# Mutations in a minibinder against the GSU1016 RCK C-terminal domain

The target was the RCK C-terminal domain of the uncharacterized transporter GSU1016 from Geobacter sulfurreducens.

Target sequence: GKRLRLAGTASEALRSMTVRIAWPGAGRHTVAELARHEKWDVIFGRIRRGDSYLLTGPQVRFQPGDLVTAVGTETELRRVAAFLGE

Starting binder sequence: SLSEEEIDRGIKALFRIYEDIMGRDPETGEPIEFEPDEEEFRRKVRGKKREISMVKDKSDEEVDELIEELLQ

This is the structural model for those sequences.
């Protein structure tokens, strides 16, 4: 929420998470557009798509079945996972 | 109110985290071959003020410890 958070608390610590993209609409917008619209404060990394890898960039779109690593606080990562994955 | 120096330090620390964690297969965790691009990464993260602030004052050793924790 809006309350003061101390550096190094669990809510302030950086975490990493791999999200499996399950949302059927994931490809309708670029990753950047989704993050801006949803106000996600995470850093997306590498996408695994089938047997290939993609880095996230301005033109990249998720597809259902993708796996992506993200770094951010636990709260933000959970928001991303709830929206994009299962 | 981050200075340019603080932003630069934070982005460099985030880049190290990015290379070591996000240079791995998202499912298996095995390292993969890729060519890191710091300038592309810098453009990607320059607006990430919270993340920059969380790491800008960490020593190299503290960054290494964080990476180890994130890989668990």
């Amino acid at each position: 929420g809006k309350r003061l958070r101390l550096a190094g608390t669990a809510s302030e610590a950086l975490r990493s998470m791999t999200v499996r993209i399950a949302w059927p609409g994931a490809g309708r917008h670029t990753v950047a557009e989704l993050a801006r619209h949803e106000k996600w404060d995470v850093i997306f990394g590498r996408i695994r798509r089938g047997d290939s890898y993609l880095l996230t960039g301005p033109q990249v779109r998720f597809q259902p079945g993708d796996l992506v690593t993200a770094v951010g606080t636990e709260t933000e990562l959970r928001r991303v996972a709830a929206f994009l994955g299962e | 109110s981050l200075s340019e120096e603080e932003i630069d330090r934070g982005i460099k620390a985030l880049f190290r985290i990015y290379e070591d964690i996000m240079g791995r297969d998202p499912e298996t965790g095995e390292p993969i071959e890729f060519e890191p691009d710091e300038e592309e990464f810098r453009r990607k993260v320059r607006g990430k003020k919270r993340e920059i602030s969380m790491v800008k004052d960490k020593s190299d050793e503290e960054v290494d410890e964080l990476i180890e924790e994130l890989l668990q």

All structures and binding outcomes here were predicted by computation, and none was measured.

1. The binder mutation Lys48Ile was predicted to weaken binding greatly. From its loop, the lysine had hydrogen-bonded to the backbone of target Val42, which an isoleucine side chain cannot do. That loss may have mattered, but the mutant could not be placed reliably on the target, so its contacts were unknown.

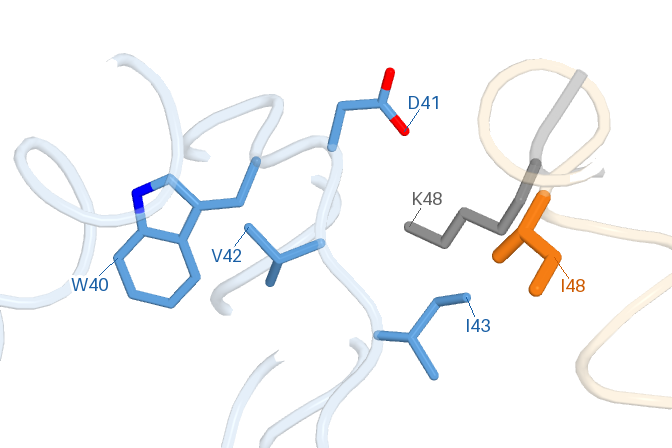
Lys48Ile overlaid on the earlier pose near target Trp40, Asp41, Val42 and Ile43, with the old side chain gray, the new one orange and target residues blue. These views use one predicted model apiece and draw its polar contacts as dashes; the discussion ignores those that don't recur across predictions.

2. With Phe34Leu, in a binder loop, the modelled interface deteriorated. Leucine still lay against target Arg46, but the binder shifted. It gained contacts with target Leu4, Leu6 and Leu14, while binder Ile32 left target Arg46, binder Val45 left target Ile43, and binder Lys48 lost its hydrogen bond. The gains apparently did not cover the losses.

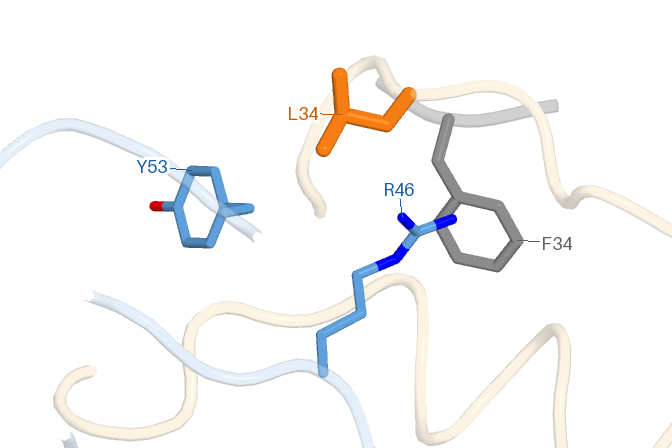
Phe34Leu beside target Arg46 and Tyr53.

3. The double mutant Ile32Tyr and Lys44Gln was predicted to bind much more weakly. The loop isoleucine had rested against target Arg46 and Tyr53, and the lysine, in helix 2, had hydrogen-bonded to target Thr56 and the backbone of Phe44. No dependable pose emerged, and the effects of the mutations could not be separated.

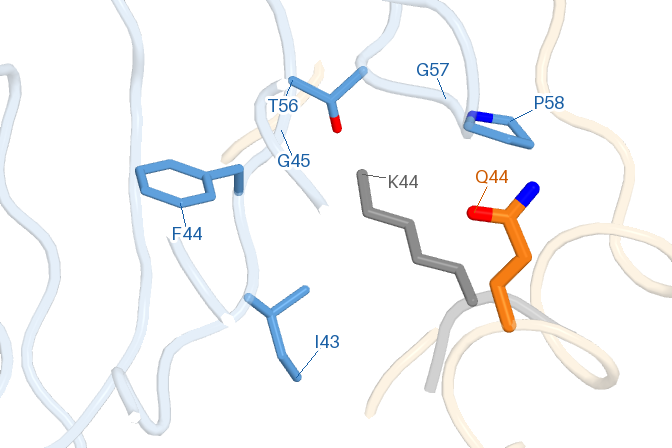
Lys44Gln overlaid on the earlier pose near target Phe44, Gly45 and Thr56.

4. Phe34Tyr left predicted binding about the same and was not kept. Tyrosine met target Arg46 as phenylalanine had, and its hydroxyl found no evident partner. Nearby packing was redistributed, with binder Tyr18 and Lys44 reaching target Ile43 as binder Leu14 left it.

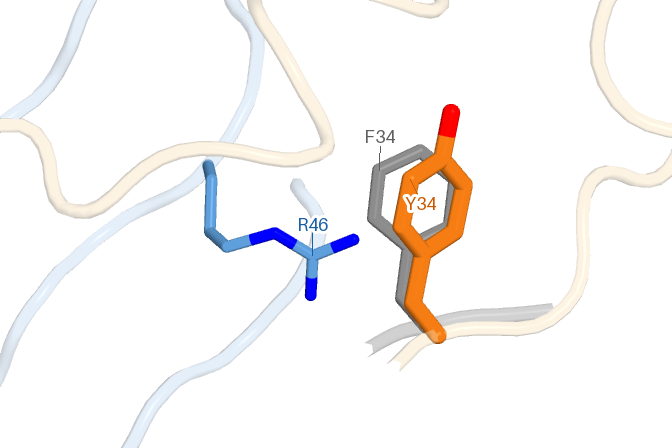
Phe34Tyr beside target Arg46.

5. Together, Lys44Pro and Lys48Arg were predicted to weaken binding sharply, so the starting sequence remained the best design so far. The lysines had hydrogen-bonded to the target backbone at Phe44 and Val42, respectively. Proline cannot donate such a bond and may have distorted helix 2, but the mutant's placement was uncertain and neither mutation was tested alone.

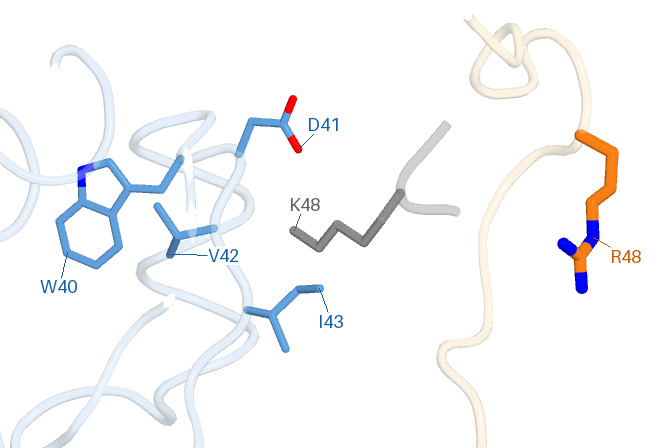
Lys48Arg overlaid on the earlier pose near target Asp41, Val42 and Ile43.

6. Glu51Tyr, in helix 3, was predicted to strengthen binding greatly and gave the best design so far. The glutamate had held a negative charge close to target Asp41. Tyrosine kept the packing against target Asp41 and Ile43, extended it to Leu14, Gly72 and Thr73, and hydrogen-bonded to the backbones of Asp41 and Thr73. It probably relieved charge repulsion while filling a site suited to a large ring with a polar tip.

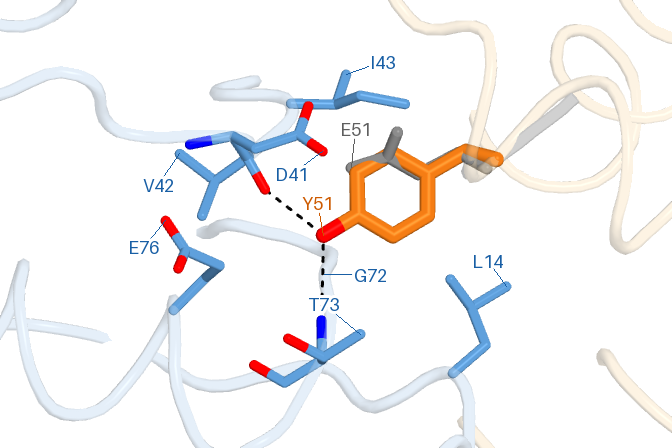
Glu51Tyr among target Leu14, Asp41, Ile43, Gly72 and Thr73.

7. Adding Lys44Arg and Leu71Ser to the Tyr51 design made little difference to predicted binding, and the pair was set aside. Arginine preserved the hydrogen bond to the backbone of target Phe44 but lost those to Thr56, suggesting that the latter were dispensable here. In helix 4, leucine and serine alike only grazed target Arg5.

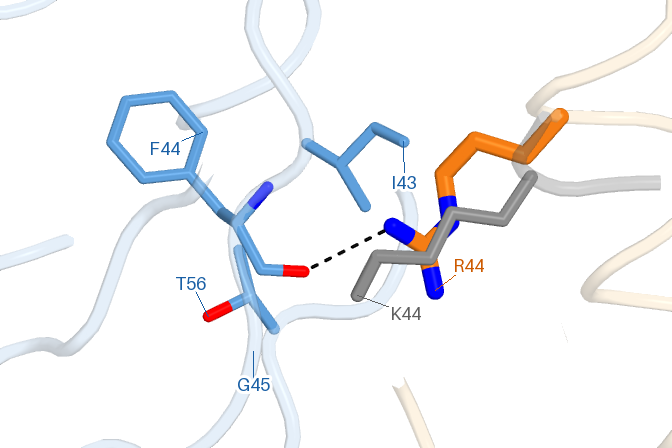
Lys44Arg beside target Ile43, Phe44, Gly45 and Thr56.

8. The mutant carrying Glu27Phe and Leu66Arg was predicted to bind more weakly. In the binder loop, phenylalanine maintained contact with target Leu67 but gave up the glutamate's salt bridge to target Arg48. Binder position 66, in helix 4, stayed at the fringe of the interface. The lost charge pairing was a plausible cause, though this double mutant did not isolate it.

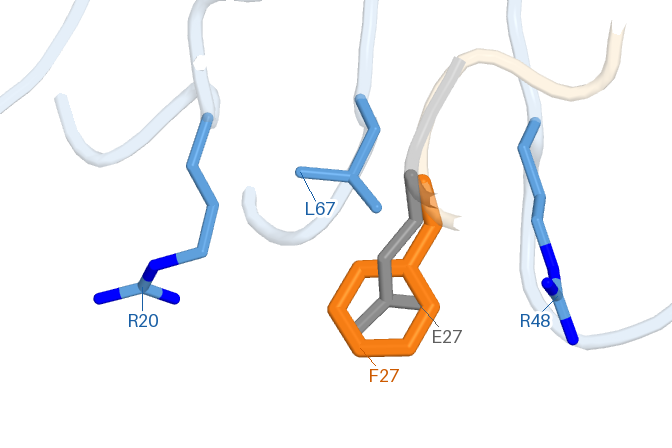
Glu27Phe near target Arg20, Arg48 and Leu67.

9. Phe34Leu, now made in the Tyr51 design, left the modelled interface about as good as before and was not adopted. Leucine stayed against target Arg46, added a backbone hydrogen bond to it, and exchanged target Leu55 for Tyr53. Binder Pro26 meanwhile lost its packing against target Arg46 and Tyr53, perhaps cancelling any benefit.

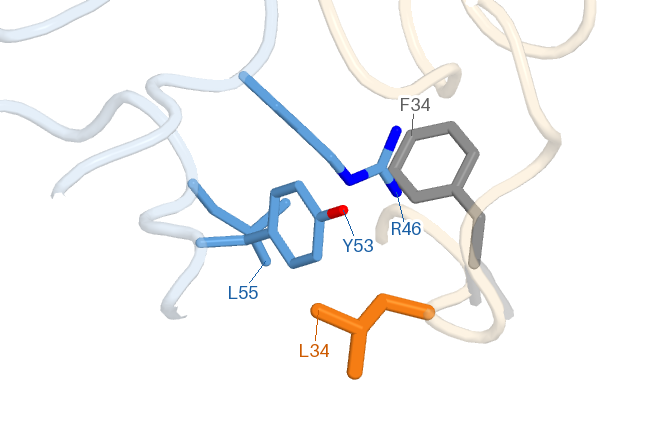
Phe34Leu near target Arg46, Tyr53 and Leu55.

10. Predicted binding was essentially unchanged by Ser3Thr, which was not carried forward. Neither serine nor threonine made a lasting target contact from this loop near the binder's N-terminus, so the extra methyl group presumably had nothing to act on.

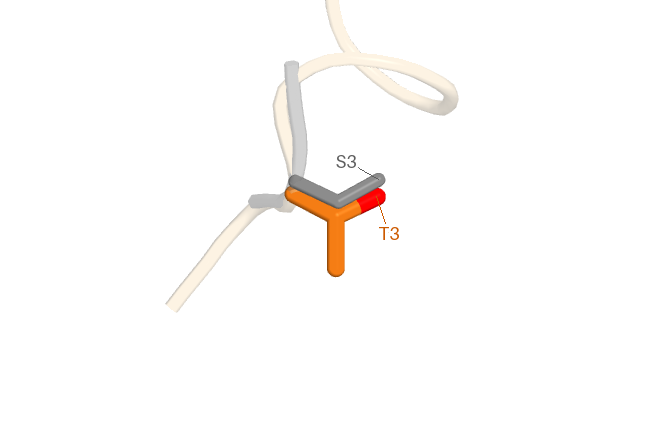
Ser3Thr, with no target residue close enough to draw.

11. The loop mutation Arg24Val had no clear effect on predicted binding, and the Tyr51 design remained the best design so far. The arginine had only brushed target Arg46, and valine made no persistent contact. Changes elsewhere seemed to balance: for example, binder Ile17 reached target Leu14, while binder Pro26 traded its backbone hydrogen bond to target Thr18 for packing.

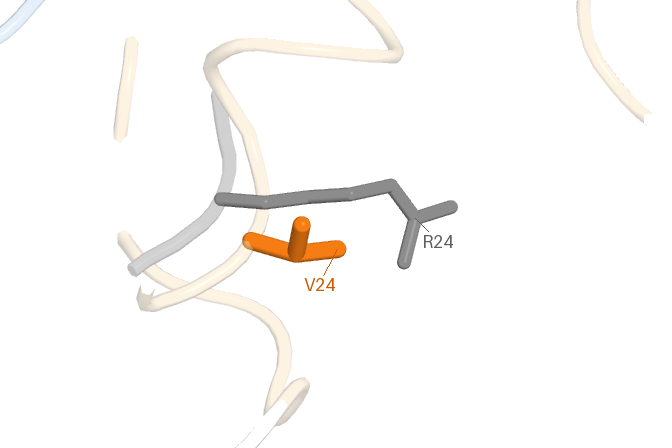
Arg24Val, with no target residue within drawing distance.

12. When Arg24Val and Phe34Leu were combined, the modelled interface improved greatly, and this mutant, still carrying Tyr51, became the best design so far. Binder Leu34 now nestled against target Arg46, Tyr53, Leu54 and Leu55, and the backbones of binder Val24 and Ile21 hydrogen-bonded to target Arg46. In helix 1, Ile17 and Tyr18 gained contacts with target Leu14 and Leu55, respectively, although binder Pro26 lost some of its own. Each mutation had been neutral alone in the same background, so the gain required both. Together they may have let the loop settle more closely around target Arg46.

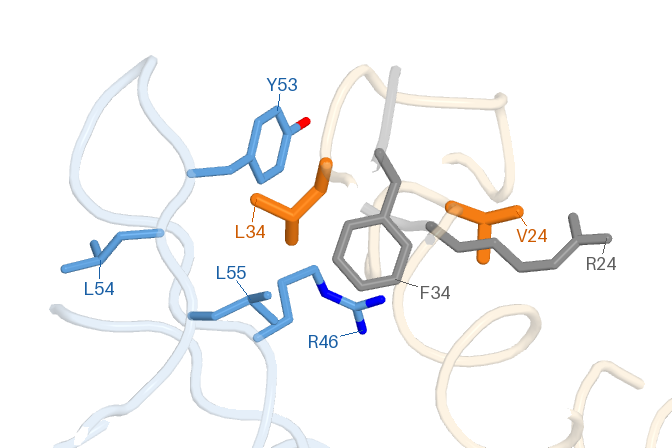
Phe34Leu and Arg24Val with target Arg46, Tyr53, Leu54 and Leu55.

13. Val24Glu with Val45Ile was predicted to weaken binding. Glutamate retained the backbone hydrogen bond to target Arg46, and isoleucine, in helix 2, still touched target Ile43. Binder Lys44 lost a hydrogen bond to target Thr56, but a similar loss had been tolerated in mutant 7, so the contacts did not readily explain the result.

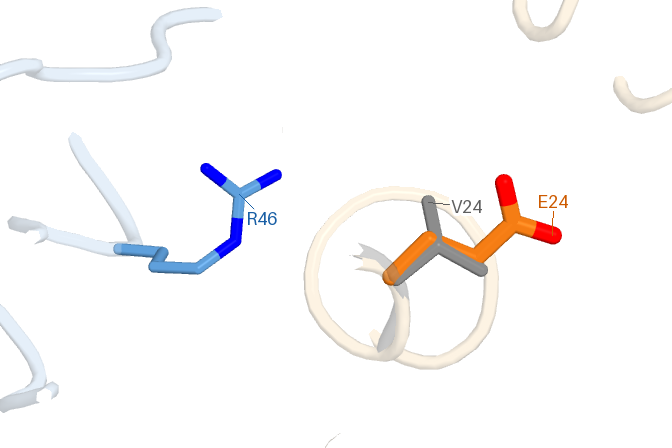
Val24Glu beside target Arg46.

14. The Glu27Ile mutant was predicted to bind more weakly. Isoleucine preserved the packing against target Arg48 and Leu67 but could not replace the salt bridges to target Arg20 and Arg48. Contacts along binder helix 1 also rearranged. In line with mutant 8, this basic patch appeared to prefer a carboxylate to a hydrophobic side chain.

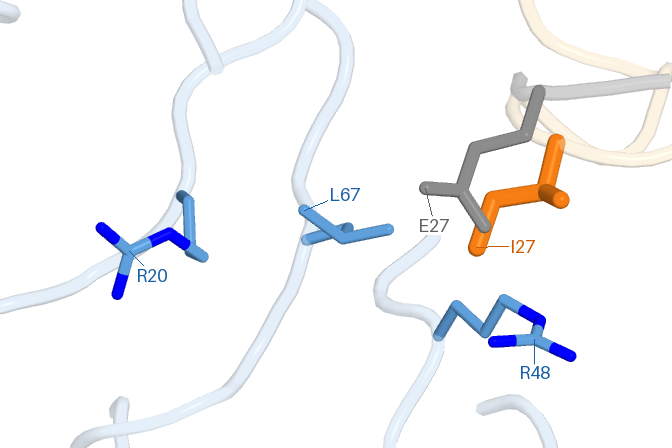
Glu27Ile near target Arg20, Arg48 and Leu67.

15. The modelled interface deteriorated severely with Tyr18Ala. From helix 1, the tyrosine had covered target Ile43, Gly45 and Leu55, whereas alanine made no stable contact. The backbone hydrogen bonds from binder Ile21 and Val24 to target Arg46 also disappeared, and a new salt bridge from binder Glu19 to that arginine did not compensate. The ring probably both covered a hydrophobic surface and helped position its neighbours.

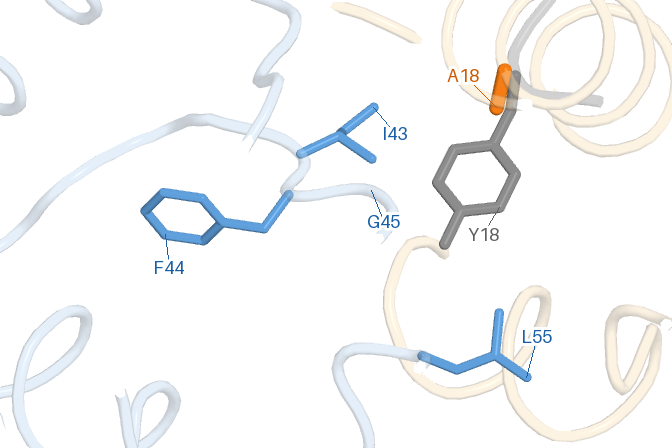
Tyr18Ala facing target Ile43, Phe44, Gly45 and Leu55.

16. Leu34His and Tyr51Ile together were predicted to weaken binding greatly. Histidine made only glancing contact with target Arg46 and lost the leucine's packing against target Tyr53, Leu54 and Leu55. Isoleucine still met target Leu14, Asp41 and Ile43 and added Val71, but no longer reached Gly72 or Thr73. Either mutation, or both, could have been responsible.

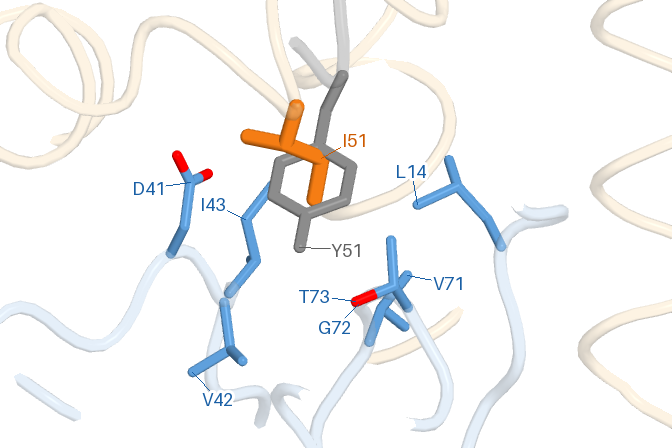
Tyr51Ile among target Leu14, Asp41, Ile43, Val71 and Thr73.

17. Much weaker binding was predicted for Ser3Thr with Tyr51Leu. Leucine lay against target Asp41, Val42 and Ile43, without the tyrosine's hydrogen bonds or its reach to target Leu14, Gly72 and Thr73. Ser3Thr again made no lasting contact and had been neutral in mutant 10, so Tyr51Leu was the likely cause. Simply being uncharged was apparently not enough at this position.

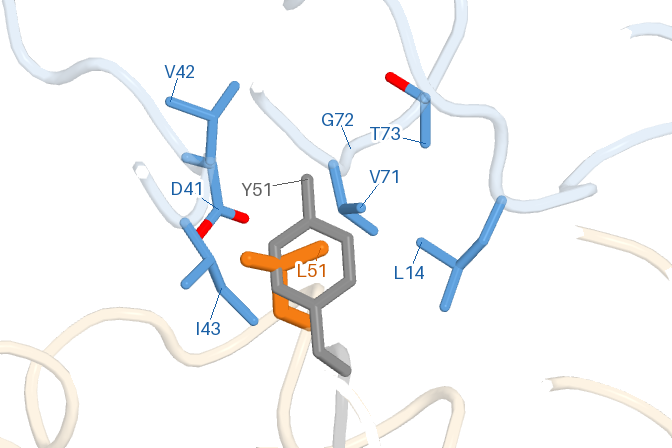
Tyr51Leu among target Leu14, Asp41, Val42, Ile43 and Thr73.

18. The mutant combining Ile21Leu and Tyr51Leu was predicted to bind far more weakly. In helix 1, Leu21 kept the backbone hydrogen bond to target Arg46 and added packing against target Thr69 and Val71, while binder Met22 lost contact with Thr69. Binder Leu51 again lacked the tyrosine's hydrogen bonds and reach. Ile21Leu evidently did not rescue that change, though its own effect remained unknown.

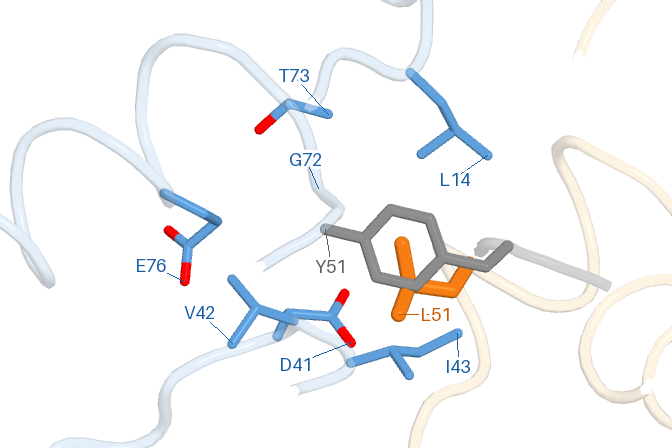
Tyr51Leu near target Asp41, Val42, Ile43, Thr73 and Glu76.

19. With Asp25Leu and Phe41Ala, the modelled interface deteriorated greatly. The loop aspartate had formed a salt bridge with target Arg48 and a hydrogen bond with target Tyr53, whereas leucine kept only the packing against Tyr53. In helix 2, alanine lost the phenylalanine's faint contact with target Ile43. The missing polar contacts offered one explanation, but removing a large ring might also have unsettled the binder's fold.

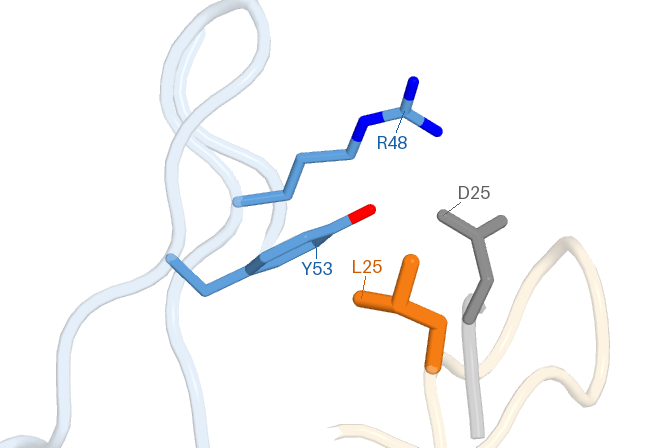
Asp25Leu beside target Arg48 and Tyr53.

The best design overall was mutant 12, which carried Arg24Val, Phe34Leu and Glu51Tyr and was predicted to bind much more tightly than the starting binder.

Final binder sequence: SLSEEEIDRGIKALFRIYEDIMGVDPETGEPIELEPDEEEFRRKVRGKKRYISMVKDKSDEEVDELIEELLQ

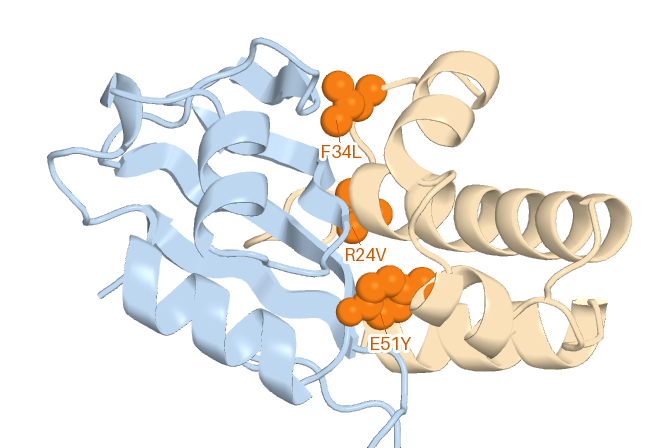
The whole final complex, with the target pale blue, the binder pale orange and the side chains that differ from the start as orange spheres.

The predictions favored tyrosines at binder positions 18 and 51, both against target Ile43. Tyr18 extended over target Gly45 and Leu55, while Tyr51 combined broad packing with hydrogen bonds to the target backbone at Asp41 and Thr73. In the binder loop, they favored Val24 and Leu34 as a pair, with leucine against target Arg46 and Tyr53 to Leu55, and the backbones of binder Ile21, Met22 and Val24 bonded to that arginine. They also favored an acidic side chain at binder position 27, facing target Arg20 and Arg48, and lysine at binder position 48, facing target Asp41 and Val42. Support for binder Asp25 and for a basic residue at position 44 was less certain, because it came only from double mutants.

The binder changes that the predictions disfavored were alanine at position 18, isoleucine at 48, hydrophobic replacements for the loop acids at 27 and possibly 25, and glutamate or, probably, an aliphatic side chain at 51. Context also counted: Phe34Leu was unfavorable in the starting binder, neutral once Tyr51 was present, and part of a large predicted gain when Val24 joined it.